Q: The target is YfcL, a protein from Gammaproteobacteria, and this sequence may be just one domain of it: MNMIQQYEEKLSCLIDQMVETASDDELFAGGYLRGHISLSAAECELNGIASIDVMKEAVDTSIAQAQSELTPADQLIVKDMWQQLQSRTSV

The starting binder is a 121-residue nanobody, numbered sequentially rather than by an antibody scheme: EVQLLESGGGEVQPGGSLRLSCAASGFTISDYKMHWYRQAPGKQREWVSTIERSGSTEYASSVKGRFTISRDNAKNTLYLQMSSLRAEDTAVYYCAKHSYDPETKFIVTYWGQGTLVTVKP

In silico complex, binder last:
């Protein structure tokens, strides 16, 4: 399992832990963010990228490009969750 | 089976009005957040409006004051009343329901087929 796949798996496990007792909004944010992480990891792998910092930038870009899909409240929840995940995985 | 069926699209002049409908089946519409989205030619699909389970409503800044989301729980139908229409409102309009899938842990979005709104220049 390459570094990108390992990082994605770590993020997925943390999302699962965070949403175990979560509200419906936090469940939505977790599932939404998982989709962006999965997309970004796949793009990194297709381009032969192994840098976790580049993957994080890809996730940031992916979320920013999709902001118009979300209500303002959901934008904040997703952004906060993504920041929390990055803090907990300290890479 | 969750199904969403939009109707009410058509051609209008600038400043005109249209009412879109979204007939829902396979679930009770008042139990969930319901959304309207739109996709203009060559653009990303964008959020337009939401009605919360409570009945509270939210709008994208580009449509606030001109569009009204509502629902009729007896008919299990979502509505979008559009007024003061502009050329930039030309798009295919979709109603949508976001659902968390506990098996895949992704969001599954149920979309209708869309209804075309054309505002003539």
């Amino acid at each position: 399992m390459n570094m990108i796949q390992q990082y994605e798996e770590k993020l997925s496990c943390l999302i699962d832990q965070m949403v175990e007792t979560a509200s419906d909004d936090e469940l939505f944010a977790g599932g939404y963010l998982r989709g962006h992480i999965s997309l970004s990891a796949a793009e990194c792998e297709l381009n032969g990228i192994a840098s976790i910092d580049v993957m994080k930038e890809a996730v940031d870009t992916s979320i920013a490009q999709a902001q118009s899909e979300l209500t303002p409240a959901d934008q904040l929840i997703v952004k906060d969750m993504w920041q929390q995940l990055q803090s907990r995985t300290s890479v | 089976e969750v199904q969403l069926l939009e109707s009410g699209g058509g051609e209008v002049q600038p400043g005109g009005s249209l009412r879109l409908s979204c007939a829902a089946s396979g679930f009770t519409i008042s139990d969930y957040k319901m959304h309207w989205y739109r996709q203009a030619p060559g653009k990303q699909r964008e959020w337009v409006s939401t009605i919360e389970r409570s009945g509270s409503t939210e709008y994208a800044s580009s449509v606030k004051g001109r569009f009204t989301i509502s629902r009729d729980n007896a008919k299990n139908t979502l509505y979008l009343q559009m007024s003061s229409l502009r050329a930039e409102d030309t798009a295919v309009y979709y109603c949508a329901k976001h659902s968390y899938d506990p098996e895949t842990k992704f969001i599954v979005t149920y979309w209708g087929q869309g209804t075309l709104v054309t505002v003539k220049p």

Where does it sit?

A: On a mostly helical site. The structures and outcomes here are all computed, with no binding measurements behind them. The binder's CDR3 loop lies across the target's Leu27, Phe28, Gly31, Tyr32, Arg34, Gly35 and Ser38, while its framework meets the stretch from Ser68 to Pro72. Basic binder residues pair with the target's Asp16, Asp24, Asp25 and Asp74.

Q: With that as the working design, what does threonine in place of Phe106 do?

A: The variant ranks far lower. In CDR3, Phe106 rests against the target's Arg34, Gly35 and Ser38, and with threonine there is no reliable model of the complex. Glycine leaves an open patch on a helix, which a broad ring probably covers better than a short, branched side chain.

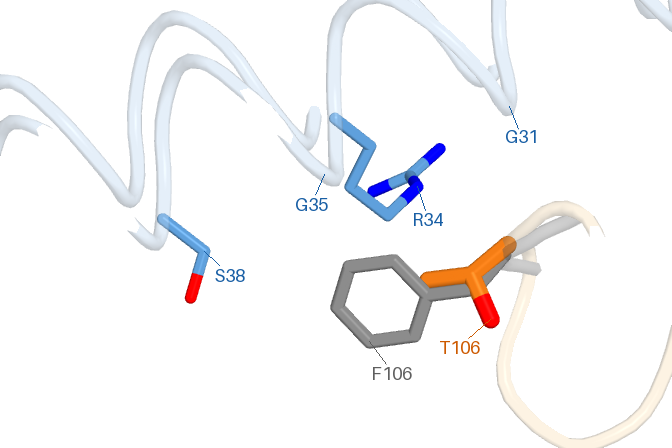
Threonine in place of Phe106, with the old side chain gray, the new one orange, and the target's Gly31, Arg34, Gly35 and Ser38 blue. In every panel, a dashed line is a polar contact in that particular model; some don't hold up in repeat predictions, and the text doesn't count them.

Q: And glutamine in place of Phe106?

A: It is a much poorer predicted binder, and its placement is uncertain too. Glutamine reaches farther than threonine, but it is flexible and polar, so length alone seems no substitute for a flat hydrophobic face.

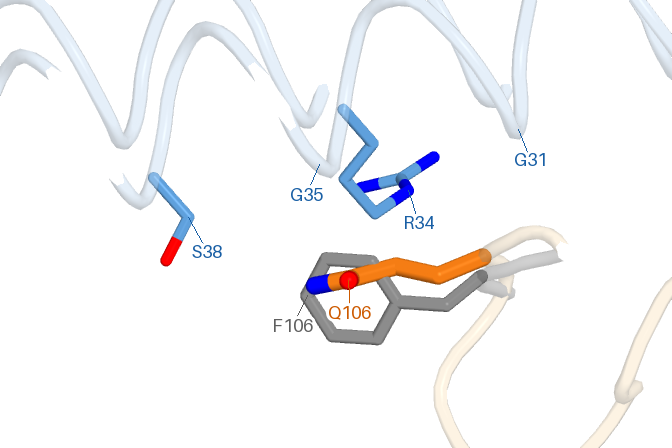
Glutamine in place of Phe106, beside the target's Arg34, Gly35 and Ser38.

Q: What about aspartate in place of Lys33, with phenylalanine in place of His98?

A: That pair is far inferior by the score and yields no trustworthy complex. In the working design, Lys33 of CDR1 forms salt bridges with the target's Asp25 and Asp74, and His98 of CDR3 leans on the target's Phe28. An aspartate facing those acids would plausibly be repelled, though this variant cannot separate the two edits.

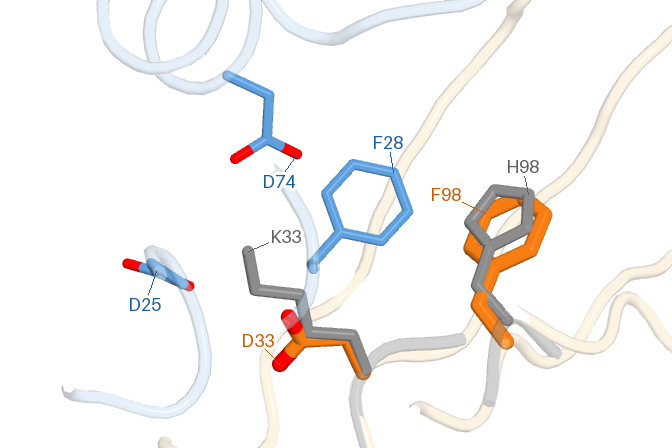
Aspartate in place of Lys33 and phenylalanine in place of His98, laid onto the earlier design's pose, with the target's Asp25, Phe28 and Asp74.

Q: How does aspartate in place of Thr50 fare?

A: It ranks much lower, with no dependable position on the target. Thr50, in CDR2, only grazes the target's Thr71, so lost contact hardly explains it. A charge may be costly at a spot with limited access to water.

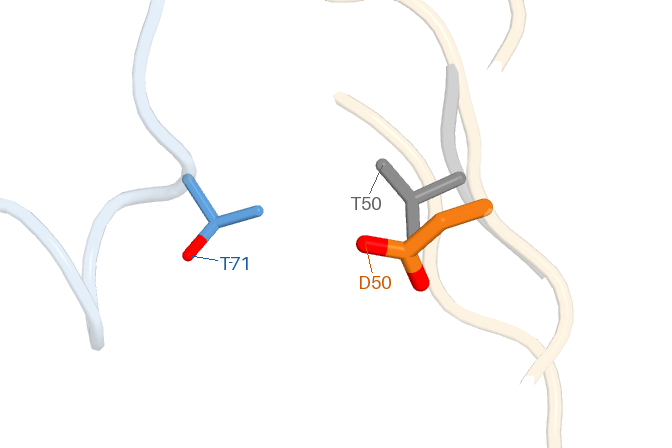
Aspartate in place of Thr50, near the target's Thr71.

Q: What happens with serine in place of Phe106?

A: The modelled interaction gets much weaker, and the arrangement becomes uncertain. Small, polar serine presumably leaves bare the target surface around Gly35 that the ring covers.

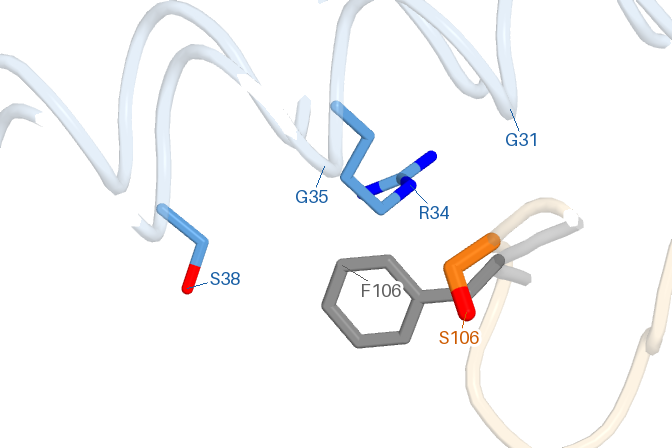
Serine in place of Phe106, facing the target's Arg34, Gly35 and Ser38.

Q: And asparagine in place of Arg53?

A: The ranking is about the same, so the working design stays. Arg53 in CDR2 makes a salt bridge with the target's Asp24, whereas asparagine finds no lasting partner. That bridge appears dispensable, perhaps because water competes well for both charges.

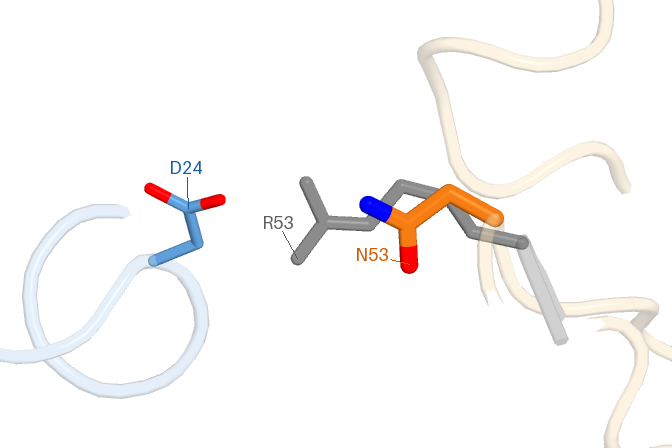
Asparagine in place of Arg53, with the target's Asp24.

Q: What does tyrosine in place of Pro102 do?

A: It gives a better predicted binder, which becomes the working design. Proline at this CDR3 position has no consistent contact, while tyrosine settles against the target's Leu27. The gain probably comes from covering more of that hydrophobic side chain, although removing proline may also free the loop's backbone.

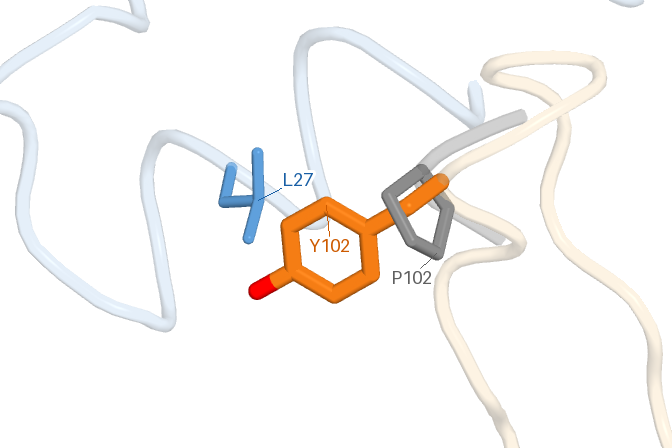
Tyrosine in place of Pro102, beside the target's Leu27.

Q: How about glutamine in place of Lys105?

A: This variant falls far lower in rank and cannot be placed reliably. Lys105 in CDR3 lies against the target's Asp16 and Arg34, forming a salt bridge with the former and a hydrogen bond from its own backbone to the latter. Neutral glutamine cannot keep the salt bridge, though that may be only part of the explanation.

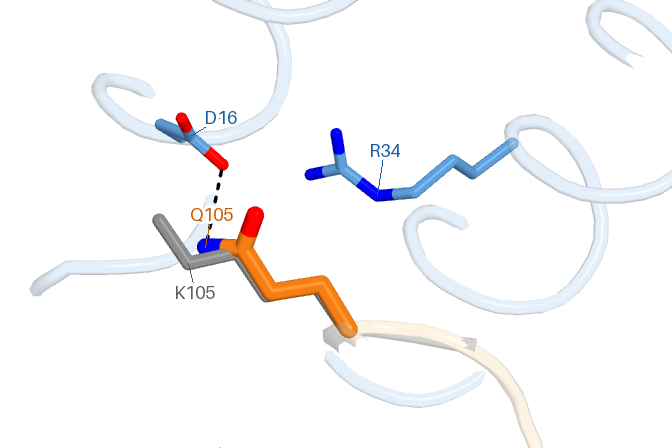
Glutamine in place of Lys105, with the target's Asp16 and Arg34.

Q: And tyrosine in place of His98, together with threonine in place of Lys105?

A: The result is a far poorer predicted binder, without a convincing docked structure. Tyrosine puts a larger ring where histidine meets the target's Phe28, and threonine removes the charge that pairs with the target's Asp16. Either or both could be responsible.

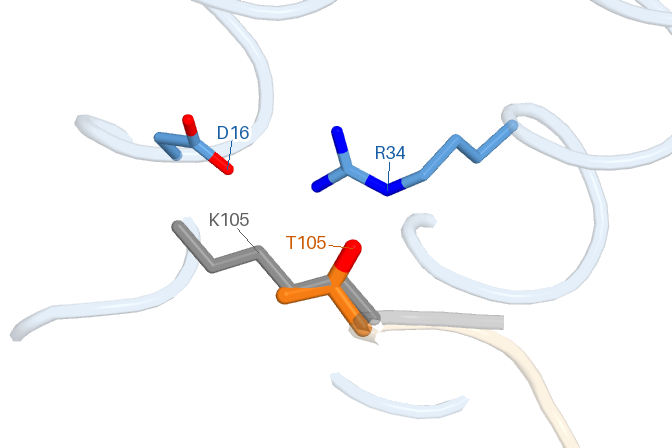
Threonine in place of Lys105, near the target's Asp16 and Arg34.

Q: What comes of phenylalanine in place of Tyr100?

A: The modelled interaction gets weaker. Either ring at this CDR3 position sits against the target's Leu27 and Gly31, so the contacts do not explain the loss. The hydroxyl might help shape the loop or suit a partly exposed position.

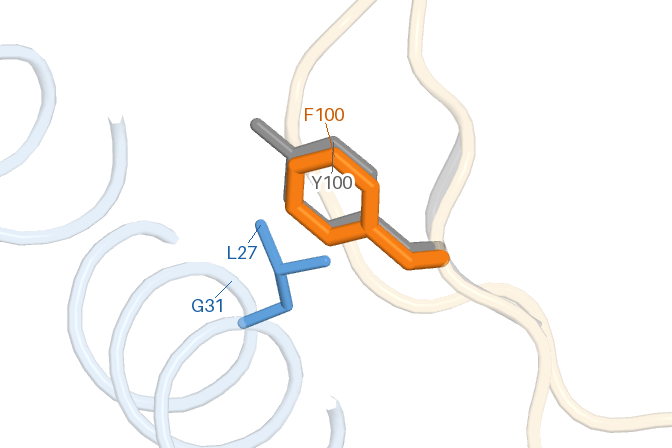
Phenylalanine in place of Tyr100, against the target's Leu27 and Gly31.

Q: What about proline in place of Phe106?

A: By the score it is far inferior, and no clear binding arrangement emerges. Proline restricts the backbone and, like threonine, glutamine and serine, lacks an aromatic face for the target's helix. The missing ring is the simplest reading of all four results.

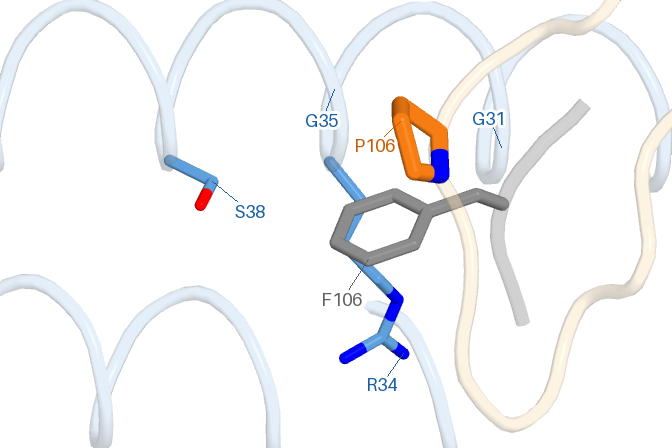
Proline in place of Phe106, with the target's Arg34, Gly35 and Ser38.

Q: And serine in place of Glu58?

A: Predicted binding is essentially unchanged, and the edit is not kept. Glu58 in CDR2 merely brushes the target's Thr71, and serine has no persistent contact, so little seems to depend on this side chain.

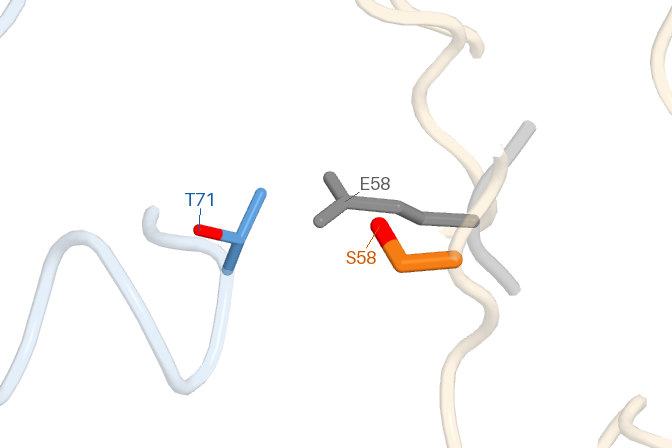
Serine in place of Glu58, near the target's Thr71.

Q: How do tyrosine in place of Thr104 and phenylalanine in place of Ile107 fare together?

A: They rank far lower, leaving the complex poorly defined. Both are in CDR3, where Thr104 only skims the target's Arg34, while Ile107 fits against the target's Phe28, Gly31 and Tyr32. A ring at 107 could crowd that helix, but the tyrosine may contribute too.

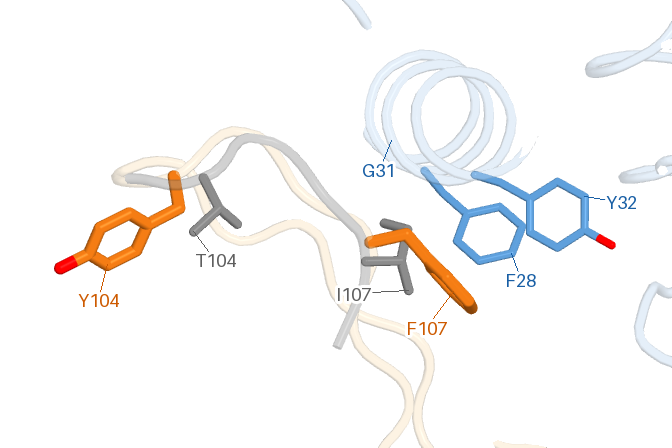
Phenylalanine in place of Ile107 and tyrosine in place of Thr104, with the target's Phe28, Gly31 and Tyr32.

Q: What about phenylalanine in place of His98, with glycine in place of Lys105?

A: That variant is roughly level with the working design, and neither edit is carried forward. Phenylalanine keeps the contact with the target's Phe28. Glycine loses the lysine's packing and its salt bridge to the target's Asp16, yet retains the backbone hydrogen bond to Arg34. So the charge is not indispensable, at least in this pairing. Glycine's flexibility might allow an adjustment that glutamine cannot make.

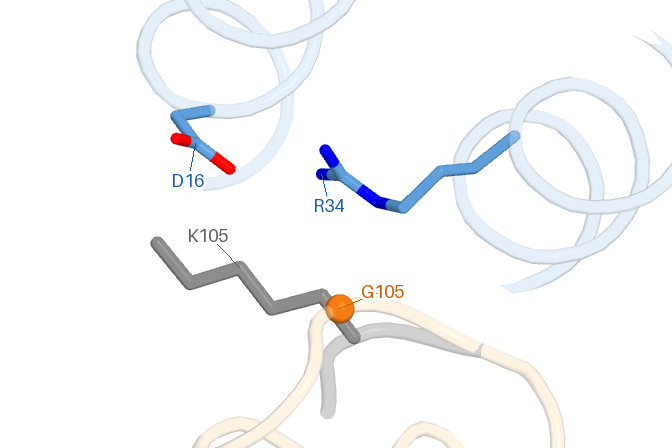
Glycine in place of Lys105, beside the target's Asp16 and Arg34.

Q: And arginine in place of Glu52, with lysine in place of Arg53?

A: This is superior by the score, and both edits enter the working design. In CDR2, Glu52 has no regular partner, whereas arginine forms a salt bridge with the target's Asp25. Lysine preserves the bridge to the target's Asp24. Elsewhere, the binder's Gln44 loses a hydrogen bond to the backbone of the target's Gln65. Trading an acid for a base beside an acidic patch is a likely benefit, but neither edit is tested alone.

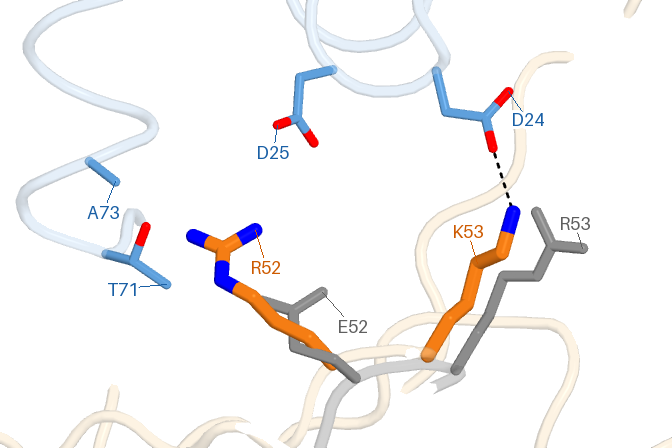
Arginine in place of Glu52 and lysine in place of Arg53, with the target's Asp24, Asp25, Thr71 and Ala73.

Q: What does glycine in place of Ile107 do?

A: The modelled interaction gets stronger, and this becomes the working design. Isoleucine's packing against the target's Phe28, Gly31 and Tyr32 gives way to a hydrogen bond between the binder's backbone and that of Gly31. The binder's His35 now touches the target's Thr71, and the binder's Tyr37 gains contact with the target's Leu70 and a hydrogen bond to the Thr71 backbone. The binder's Trp47 loses its backbone hydrogen bond with the target's Ser68. Removing the side chain apparently lets the loop approach the helix and the nanobody settle differently.

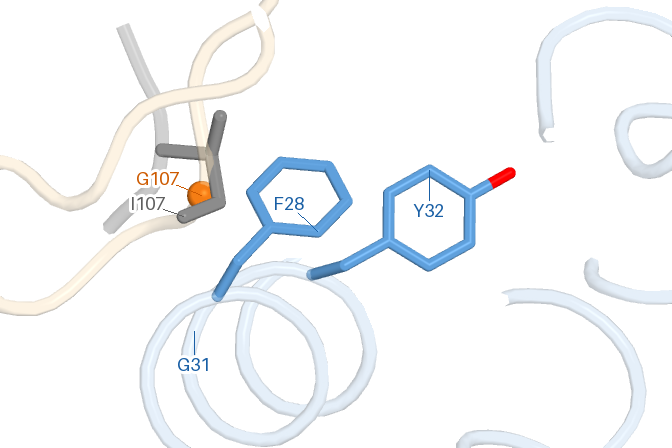
Glycine in place of Ile107, facing the target's Phe28, Gly31 and Tyr32.

Q: How about glutamate in place of Tyr100?

A: It makes a much poorer predicted binder. Glutamate still touches the target's Leu27 but no longer Gly31. The losses spread: the binder's His35 and Tyr37 stop resting on the target's Thr71 and Leu70, respectively, and the binder's Lys105 loses its salt bridge to Asp16. A charged side chain probably suits this nonpolar patch badly, and the ring may help seat the wider interface.

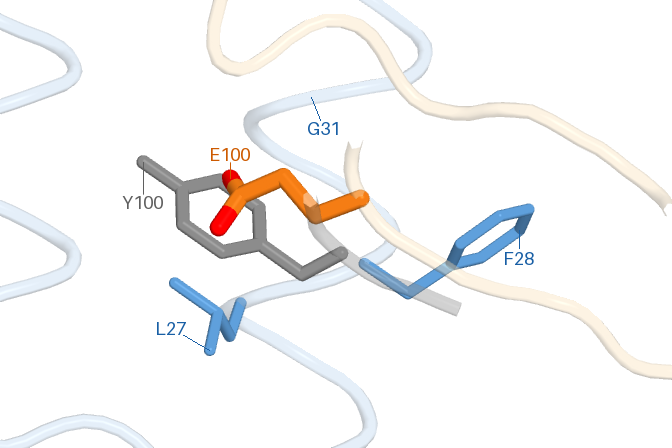
Glutamate in place of Tyr100, with the target's Leu27, Phe28 and Gly31.

Q: And phenylalanine in place of His98 on its own?

A: It ranks lower, so histidine stays. Phenylalanine keeps the target's Phe28 and also reaches Leu70, while the binder's Thr109 gains contact with Phe28. However, the binder's Tyr37 loses its hold on Leu70. The larger ring may displace a useful neighbour, so new contacts need not mean a better fit.

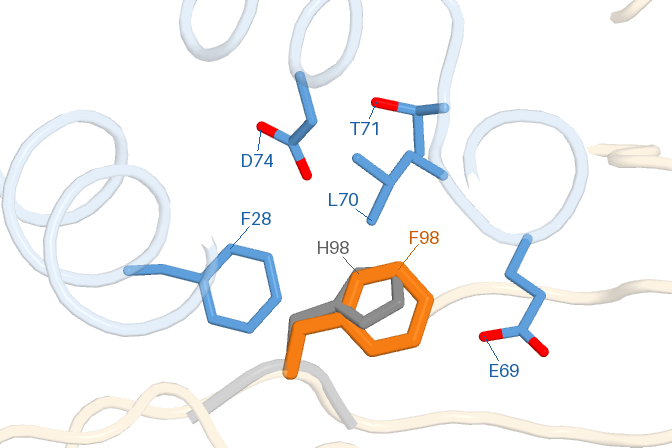
Phenylalanine in place of His98, among the target's Phe28, Glu69, Leu70, Thr71 and Asp74.

Q: Which design is best overall?

A: The one carrying arginine in place of Glu52, lysine in place of Arg53, tyrosine in place of Pro102 and glycine in place of Ile107. It ranks far higher than the start, and its interface is predicted with confidence. Its sequence is: EVQLLESGGGEVQPGGSLRLSCAASGFTISDYKMHWYRQAPGKQREWVSTIRKSGSTEYASSVKGRFTISRDNAKNTLYLQMSSLRAEDTAVYYCAKHSYDYETKFGVTYWGQGTLVTVKP

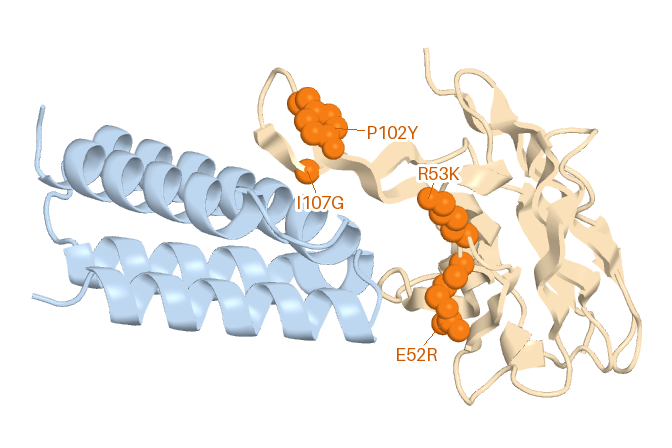
The whole final complex, with the target pale blue, the binder pale orange, and side chains that differ from the start as orange spheres.

Q: What does this target want from a binder?

A: The predictions favor a CDR3 lying close along the target's helix, with phenylalanine at 106 over Gly35, tyrosines at 100 and 102 around Leu27, and glycine at 107 bonding to the Gly31 backbone. At binder position 98, they prefer histidine to phenylalanine when that is the only edit.

They also favor positive charge facing the target's aspartates, through the binder's Lys33, Arg52 and Lys105. The evidence for 33 and 52 comes from paired edits, glycine at 105 is tolerated alongside phenylalanine at 98, and the charge at 53 seems optional. The binder's His35, Tyr37, Gln44, Trp47 and Trp111 hold the target's Ser68 to Pro72 stretch, though no variant tests them.

The predictions argue against losing the rings at binder positions 100 and 106, against glutamine at 105, and against acids at 50, 100 and probably 33. Added bulk at 104 and 107 together also fares badly.